# Reshaping a minibinder against a TnsA endonuclease domain

The starting design is a 67-residue, three-helix minibinder that lays its third helix across a bacterial TnsA endonuclease N-terminal domain-containing protein.

Target: MVLDTKTWEQSVAFYLEQNALVESYVRNDHLDFTIDYEFSGSQHTYLPDFLVKMKKGATLILEVKGFEDEQDRAKYEAAKRWCAAVSAWGKMGAWRFAVCRDPKKLNDIIANHN

Starting binder: MSEFAREFAREYARAYGANPDDKEARIRLIREILRREGVDPAEYLSVEELYQLLRVIVALIEAAERR

In silico complex, binder last:
């Protein structure tokens, strides 16, 4: 049984609210932001958990995940490619992808992507 | 936030408010802004990916304004 990821997402939101390096963030509940990926020969869609704008300008796509399988790794590769494409275009700043596997590590993740 | 992204968000939000059900009008607006600014993302992003990107940027700007 997967642990209650809603509690983890609430914890992550709490840390984001208090982090001085974060300009703003949104939960993807309201955006329906999707990234397409392929897995096992089929097309799928991935909805990342959070989008975070850093005060220094970078945007972070942030996933909250306790454990990951092969399908999760396919999602994350697609998210990395999305971020690389936007960053290479350059007009919308730097974009990065991170997975938070422990809400208590969120502030370290934010600092590393500052 | 970049001045380019802020202006894009304002024009998008205005178009969305005027006609929320007309995605084609917003895509035409996106193409017009890109042409006006002399930028071509096609090597990097499809039109649909750019639409998704803009929706995120607008949401983040609006969230920052409400803090």

The binder's third helix runs from target W82 past F33 and L31 to the strand bearing E23 and S24. A binder loop gathers around target W89, and the first helix covers target M92. Every structure and outcome here is a computed prediction, not a laboratory measurement.

## F4D, R55K, L60T

Problem: Binder F4 touches target K91 and M92, R55 hydrogen-bonds to target L31, and L60 nestles among target Y25, V26, V52 and K53. Do F4D, R55K and L60T leave the target more firmly bound in the prediction?

Solution: No, less firmly. D4 loses contact, K55 bonds to target D32 instead, and T60 keeps only target S24 and K53. Lost hydrophobic burial is a likely cost.

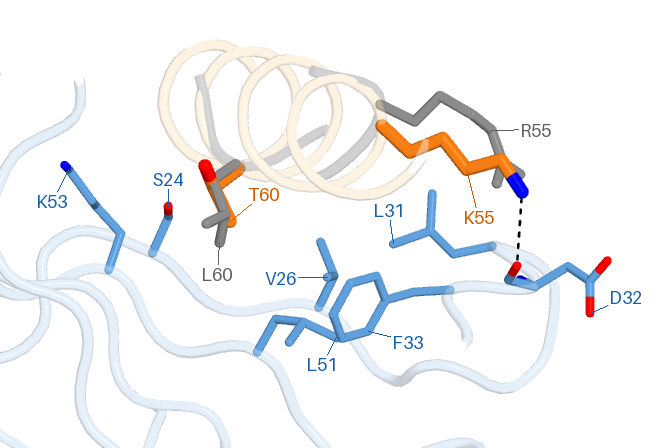
L60T and R55K near target V26, L31 and D32, with old side chains gray, new ones orange and target residues blue. Dashes in these pictures mark polar contacts in a single prediction; some don't hold up in repeat predictions, and the text doesn't count them.

## S2Q, Q52F, L60W

Problem: Binder S2 grazes target K91, Q52 meets target F33, and L60 lies against the target's strands. Does the S2Q, Q52F, L60W variant retain less predicted affinity than the running best?

Solution: Yes, far less. No reliable placement emerges; tryptophan may be too bulky for the leucine's niche.

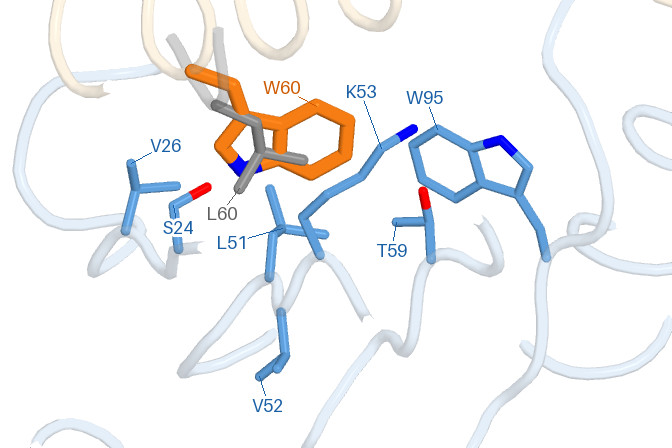
L60W beside target V26, V52 and K53.

## L34V, P41A, I57V

Problem: Binder L34 and P41 touch target W89, and I57 touches target M92. Would L34V, P41A and I57V likely compromise the modelled hold?

Solution: Unlikely; the hold is predicted to tighten, and this becomes the running best. V34 loses contact, A41 and V57 keep their partners, and binder F4 reaches target W89. Smaller side chains may let the binder settle better around that ring.

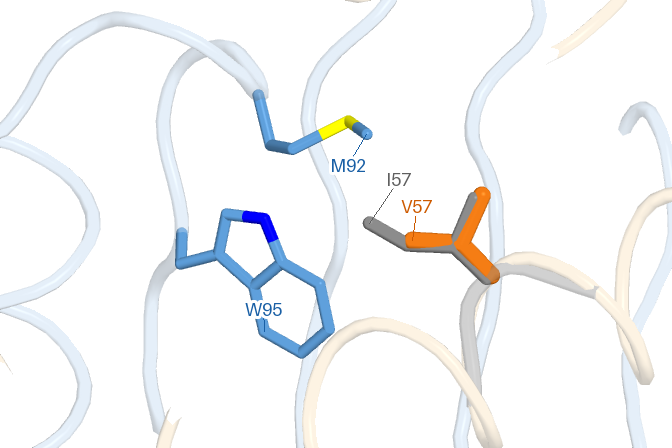
I57V beside target M92 and W95.

## Q52T, L60N, R67W

Problem: Binder Q52 now also hydrogen-bonds to target T34, L60 covers target V26 and L51, and R67 bonds to the target backbone at E17, V22 and E23. What is the expected outcome of Q52T, L60N and R67W?

Solution: Probably greatly diminished binding, with no trustworthy pose. Asparagine likely suits the greasy niche poorly, and tryptophan cannot reproduce arginine's fan of hydrogen bonds.

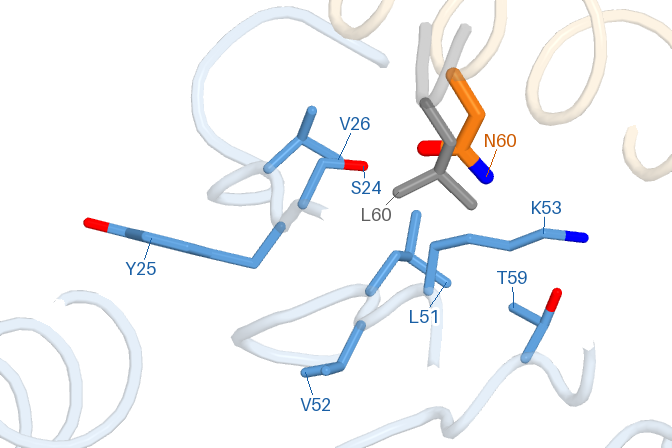
L60N among target Y25, V26 and L51.

## Y44I, L53F, R67V

Problem: Binder Y44 rests on target A88 and W89, L53 sits among target W82, V86, W89, M92 and W95, and R67 bonds near target E23. Claim: Y44I, L53F and R67V make a better predicted binder. Agree or disagree?

Solution: Disagree; it is predicted to bind far worse, and its position is uncertain. Phenylalanine may overfill the central pocket, while valine's side chain offers no hydrogen bonds.

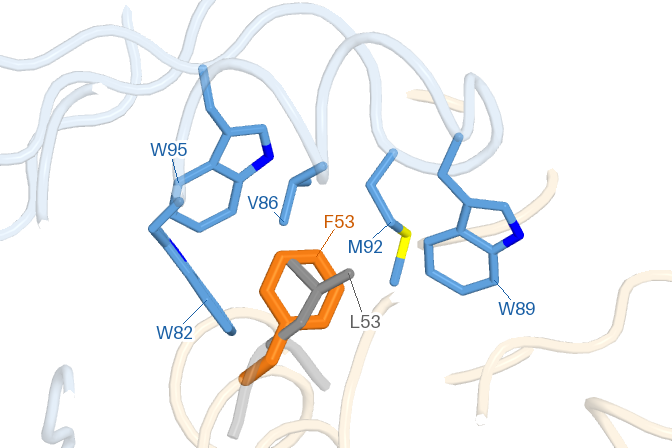
L53F among target W82, V86 and W95.

## F4L, L45Y, A63F

Problem: Binder F4 spans target W89, K91 and M92, L45 touches target A85, V86 and W89, and A63 skims target S24 to V26. After F4L, L45Y and A63F, is the binder predicted to attach better?

Solution: No, much less well. Y45 bonds to target V86's backbone and F63 meets target S24 and Y25, but L4 keeps only target M92, which binder F8 and V57 release. The added rings may unseat the binder.

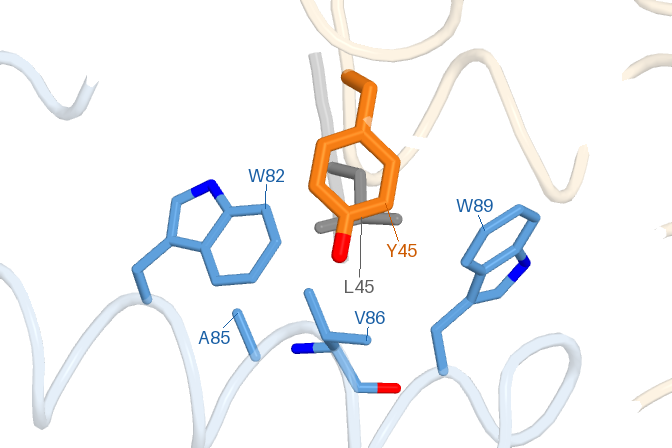
L45Y beside target V86 and W89.

## E49Q, Y51D, Q52D

Problem: Binder E49 touches target W82, Y51 has no lasting partner, and Q52 meets target F33 and T34. I'm curious: do E49Q, Y51D and Q52D give a firmer predicted grip?

Solution: Yes, firmer, and this becomes the running best. Q49 only brushes target W82, D51 stays free, and D52 keeps target F33. Binder R55 adds a bond to target D32's backbone, and V39 gains contact with target W89 and K91. The benefit may be indirect, and no single replacement can take the credit.

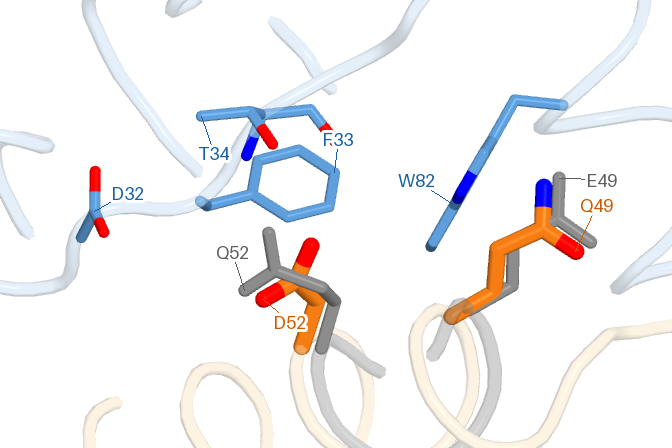
Q52D and E49Q near target F33, T34 and W82.

## D52Q, L53E, A63F

Problem: Binder D52 touches target F33, L53 fills the central pocket, and A63 skims target Y25. Does the D52Q, L53E, A63F variant retain less predicted affinity?

Solution: Yes, far less, with no dependable pose. Burying a charged glutamate among the target's tryptophans is probably costly.

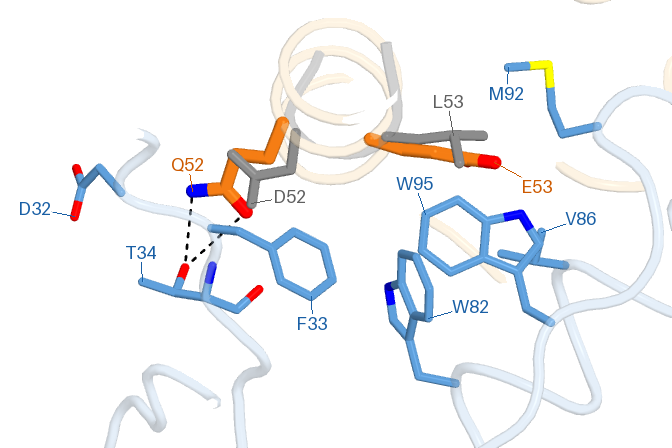
L53E and D52Q near target F33, W82 and W95.

## F4N, L53F, A63G

Problem: Binder F4 touches target W89 and K91, L53 lies between the target's tryptophans, and A63 grazes target Y25. Would F4N, L53F and A63G likely compromise the modelled hold?

Solution: Yes, severely; no convincing complex forms. L53F again accompanies a collapse, suggesting a pocket sized for leucine, though glycine could also loosen the helix.

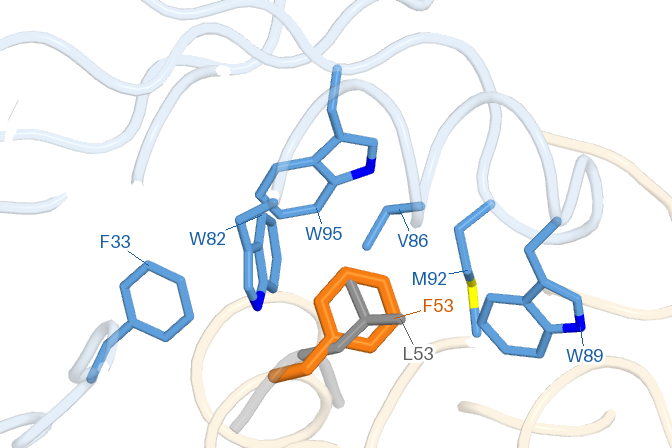
L53F near target W82, W89 and M92.

## A41I, Y44L, D52E

Problem: Binder A41 and Y44 flank target W89, and D52 lies against target F33. What is the expected outcome of A41I, Y44L and D52E?

Solution: Probably much weaker binding. All keep their partners and E52 bonds to target T34, but binder V39 leaves target W89 and K91. The loop may fit less snugly, though the contacts hardly explain so large a drop.

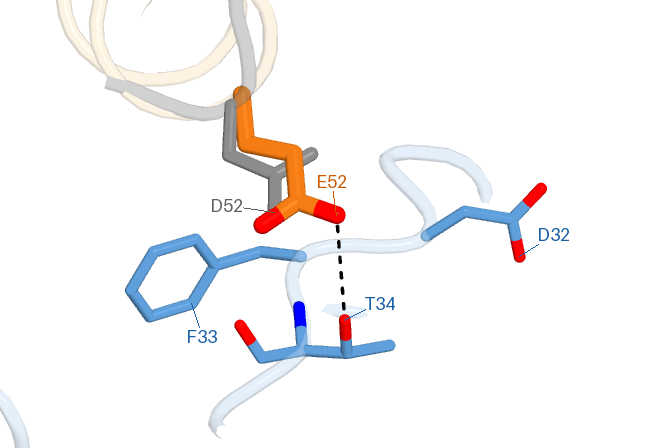
D52E beside target F33 and T34.

## F8I, A41F, A63F

Problem: Binder F8 covers target M92, A41 touches target W89, and A63 skims target S24 and Y25. Claim: F8I, A41F and A63F improve predicted binding. Agree or disagree?

Solution: Disagree; it is predicted to be far worse. I8 loses contact. F41 and F63 engage the same neighbours, but binder A64 and R67 stop resting on target E23. Bulk at 63 may lift the helix end.

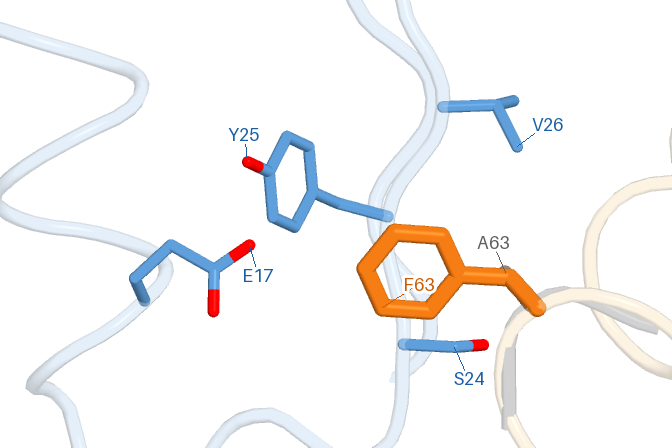
A63F beside target S24, Y25 and V26.

## F8L, A64P, R67V

Problem: Binder F8 touches target M92, A64 meets target E23, and R67 bonds to target V22 and E23. After F8L, A64P and R67V, is the binder predicted to attach better?

Solution: No, far less well. All the new residues make only glancing contact. Proline probably disrupts the helix, and valine gives up the terminal hydrogen bonds.

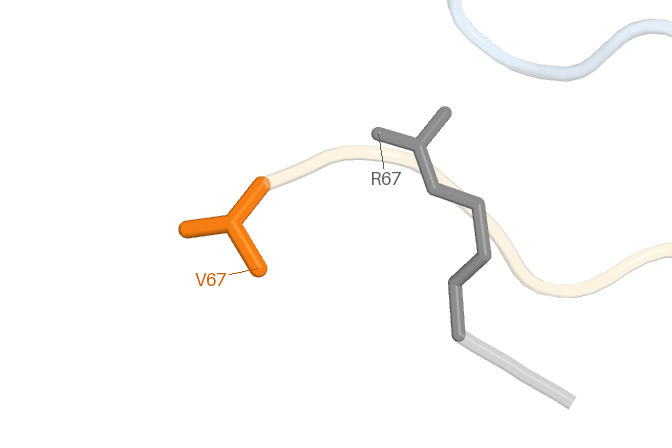
R67V, with the old binder overlaid on the new pose and no target residue close enough to draw.

## Y44H, A59I, L60H

Problem: Binder Y44 touches target A88 and W89, A59 touches target L31, and L60 fills its niche. Do Y44H, A59I and L60H leave the target more firmly bound in the prediction?

Solution: No, far less firmly. H44 keeps its partners and I59 adds target V26, but H60, while bonding to target S24, loses target V26, L51 and V52. A polar bond seems poor compensation for that burial.

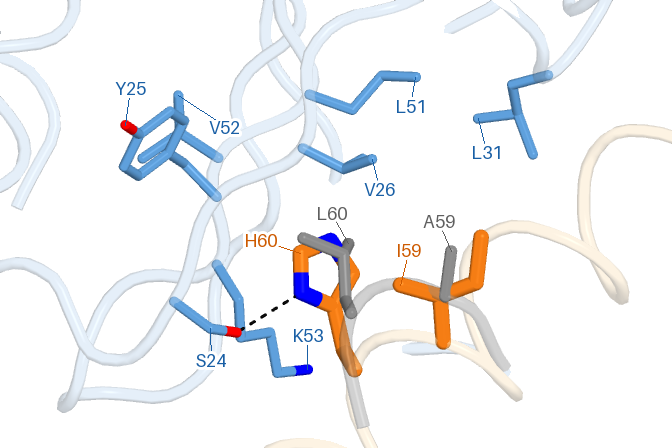
L60H and A59I near target S24, V26 and L31.

## D40S, L45K, L50R

Problem: Binder D40 grazes target W89, L50 leans on it, and L45 touches both it and target V86. Does the D40S, L45K, L50R variant retain less predicted affinity?

Solution: Yes, far less, and the binder finds no clear seat. Positive charges probably make poor substitutes for leucines on this hydrophobic patch.

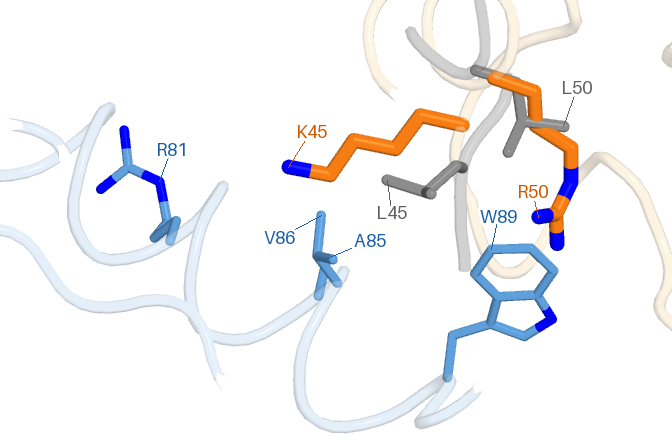
L45K and L50R near target V86 and W89, with the variant overlaid on the earlier pose.

## F4N, A5N, F8T

Problem: Binder F4 touches target W89 and K91, while A5 and F8 cover target M92. Would F4N, A5N and F8T likely compromise the modelled hold?

Solution: Yes, severely. N4 loses contact, T8 only brushes target K91, and N5 bonds to target G90's backbone. Binder A9 and Y12 take over target M92, suggesting that the helix slips without its aromatic rings.

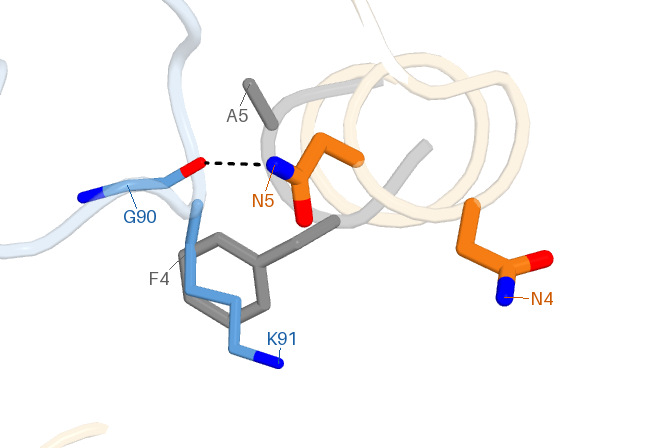
A5N and F4N near target G90 and K91, with the old binder overlaid on the new pose.

## R55L, A59I, A64N

Problem: Binder R55 bonds to the backbone of target L31 and D32, A59 touches target L31, and A64 touches target E23. What is the expected outcome of R55L, A59I and A64N?

Solution: Probably greatly diminished binding. I59 adds target V26 and N64 keeps its partner, but L55 loses contact. Binder R67 trades its backbone bonds for a salt bridge with target E17. Losing both arginines' backbone anchors is the likely cost.

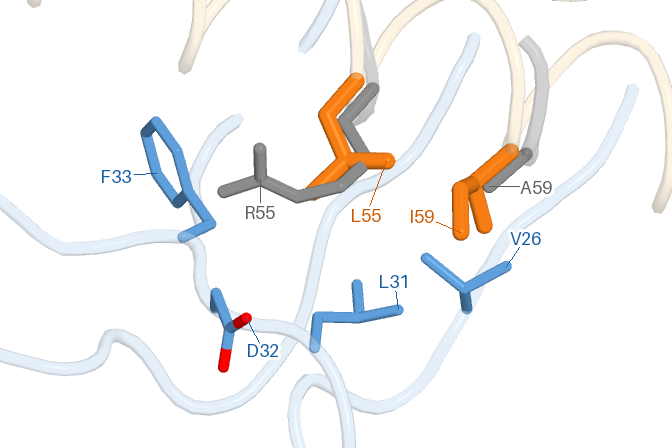
A59I and R55L near target V26, L31 and D32.

## R14K, I27H, V39G

Problem: Binder R14 and I27 have no lasting target partners, while V39 touches target W89 and K91 and bonds to the former through its backbone. Claim: R14K, I27H and V39G make a better predicted binder. Agree or disagree?

Solution: Disagree; the prediction is about equal, so the running best stays. None of the new residues holds the target, while binder D52 gains a bond to target T34's backbone. V39's contacts appear dispensable.

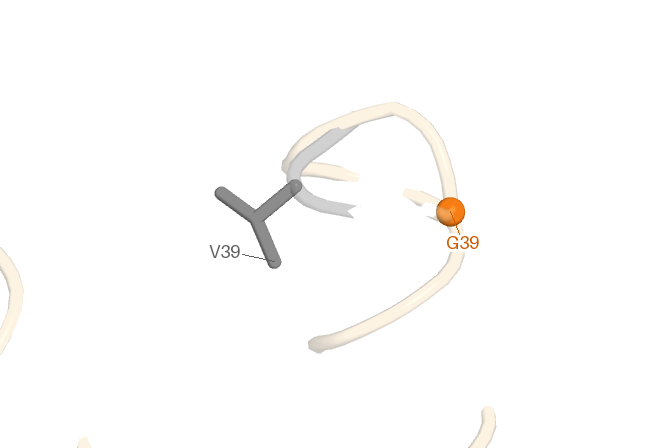
V39G, with the old binder overlaid on the new pose and no target residue close enough to draw.

## The resulting design

The overall best carries L34V, P41A, I57V, E49Q, Y51D and Q52D. It is predicted to bind far better than the start, with a confidently modelled interface.

Final binder: MSEFAREFAREYARAYGANPDDKEARIRLIREIVRREGVDAAEYLSVEQLDDLLRVVVALIEAAERR

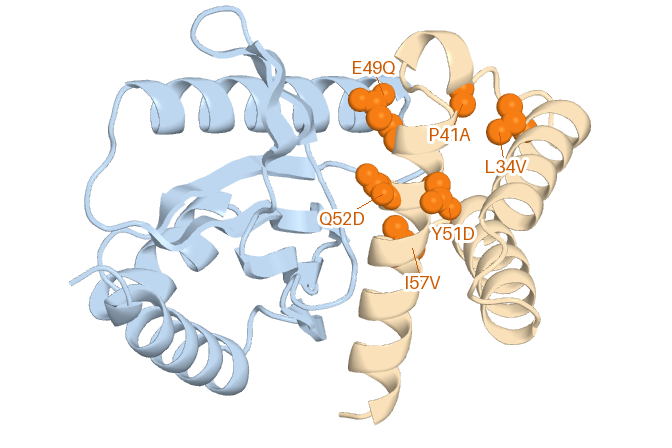
The final complex, with the target pale blue, the binder pale orange and side chains changed from the start as orange spheres.

## What this target wants

Replacements always come in groups, so lessons about single positions are inferences.

The predictions favor leucines at binder 53, in the pocket lined by target W82 and W95, and at binder 60, against target V26, L51 and V52. Around target W89 and M92, they favor a hydrophobic collar of binder F4, F8, Y44, L45 and L50. Binder R55 and R67 supply hydrogen bonds to the target's backbone, and a short aspartate appears to suit binder 52, beside target F33.

They also favor keeping alanine at binder 41, 59, 63 and 64, where extra contact never comes with a predicted gain. The changes to avoid are charged, polar or aromatic replacements for the interface leucines, loss of the first helix's contacting rings, and proline near the end of the third helix.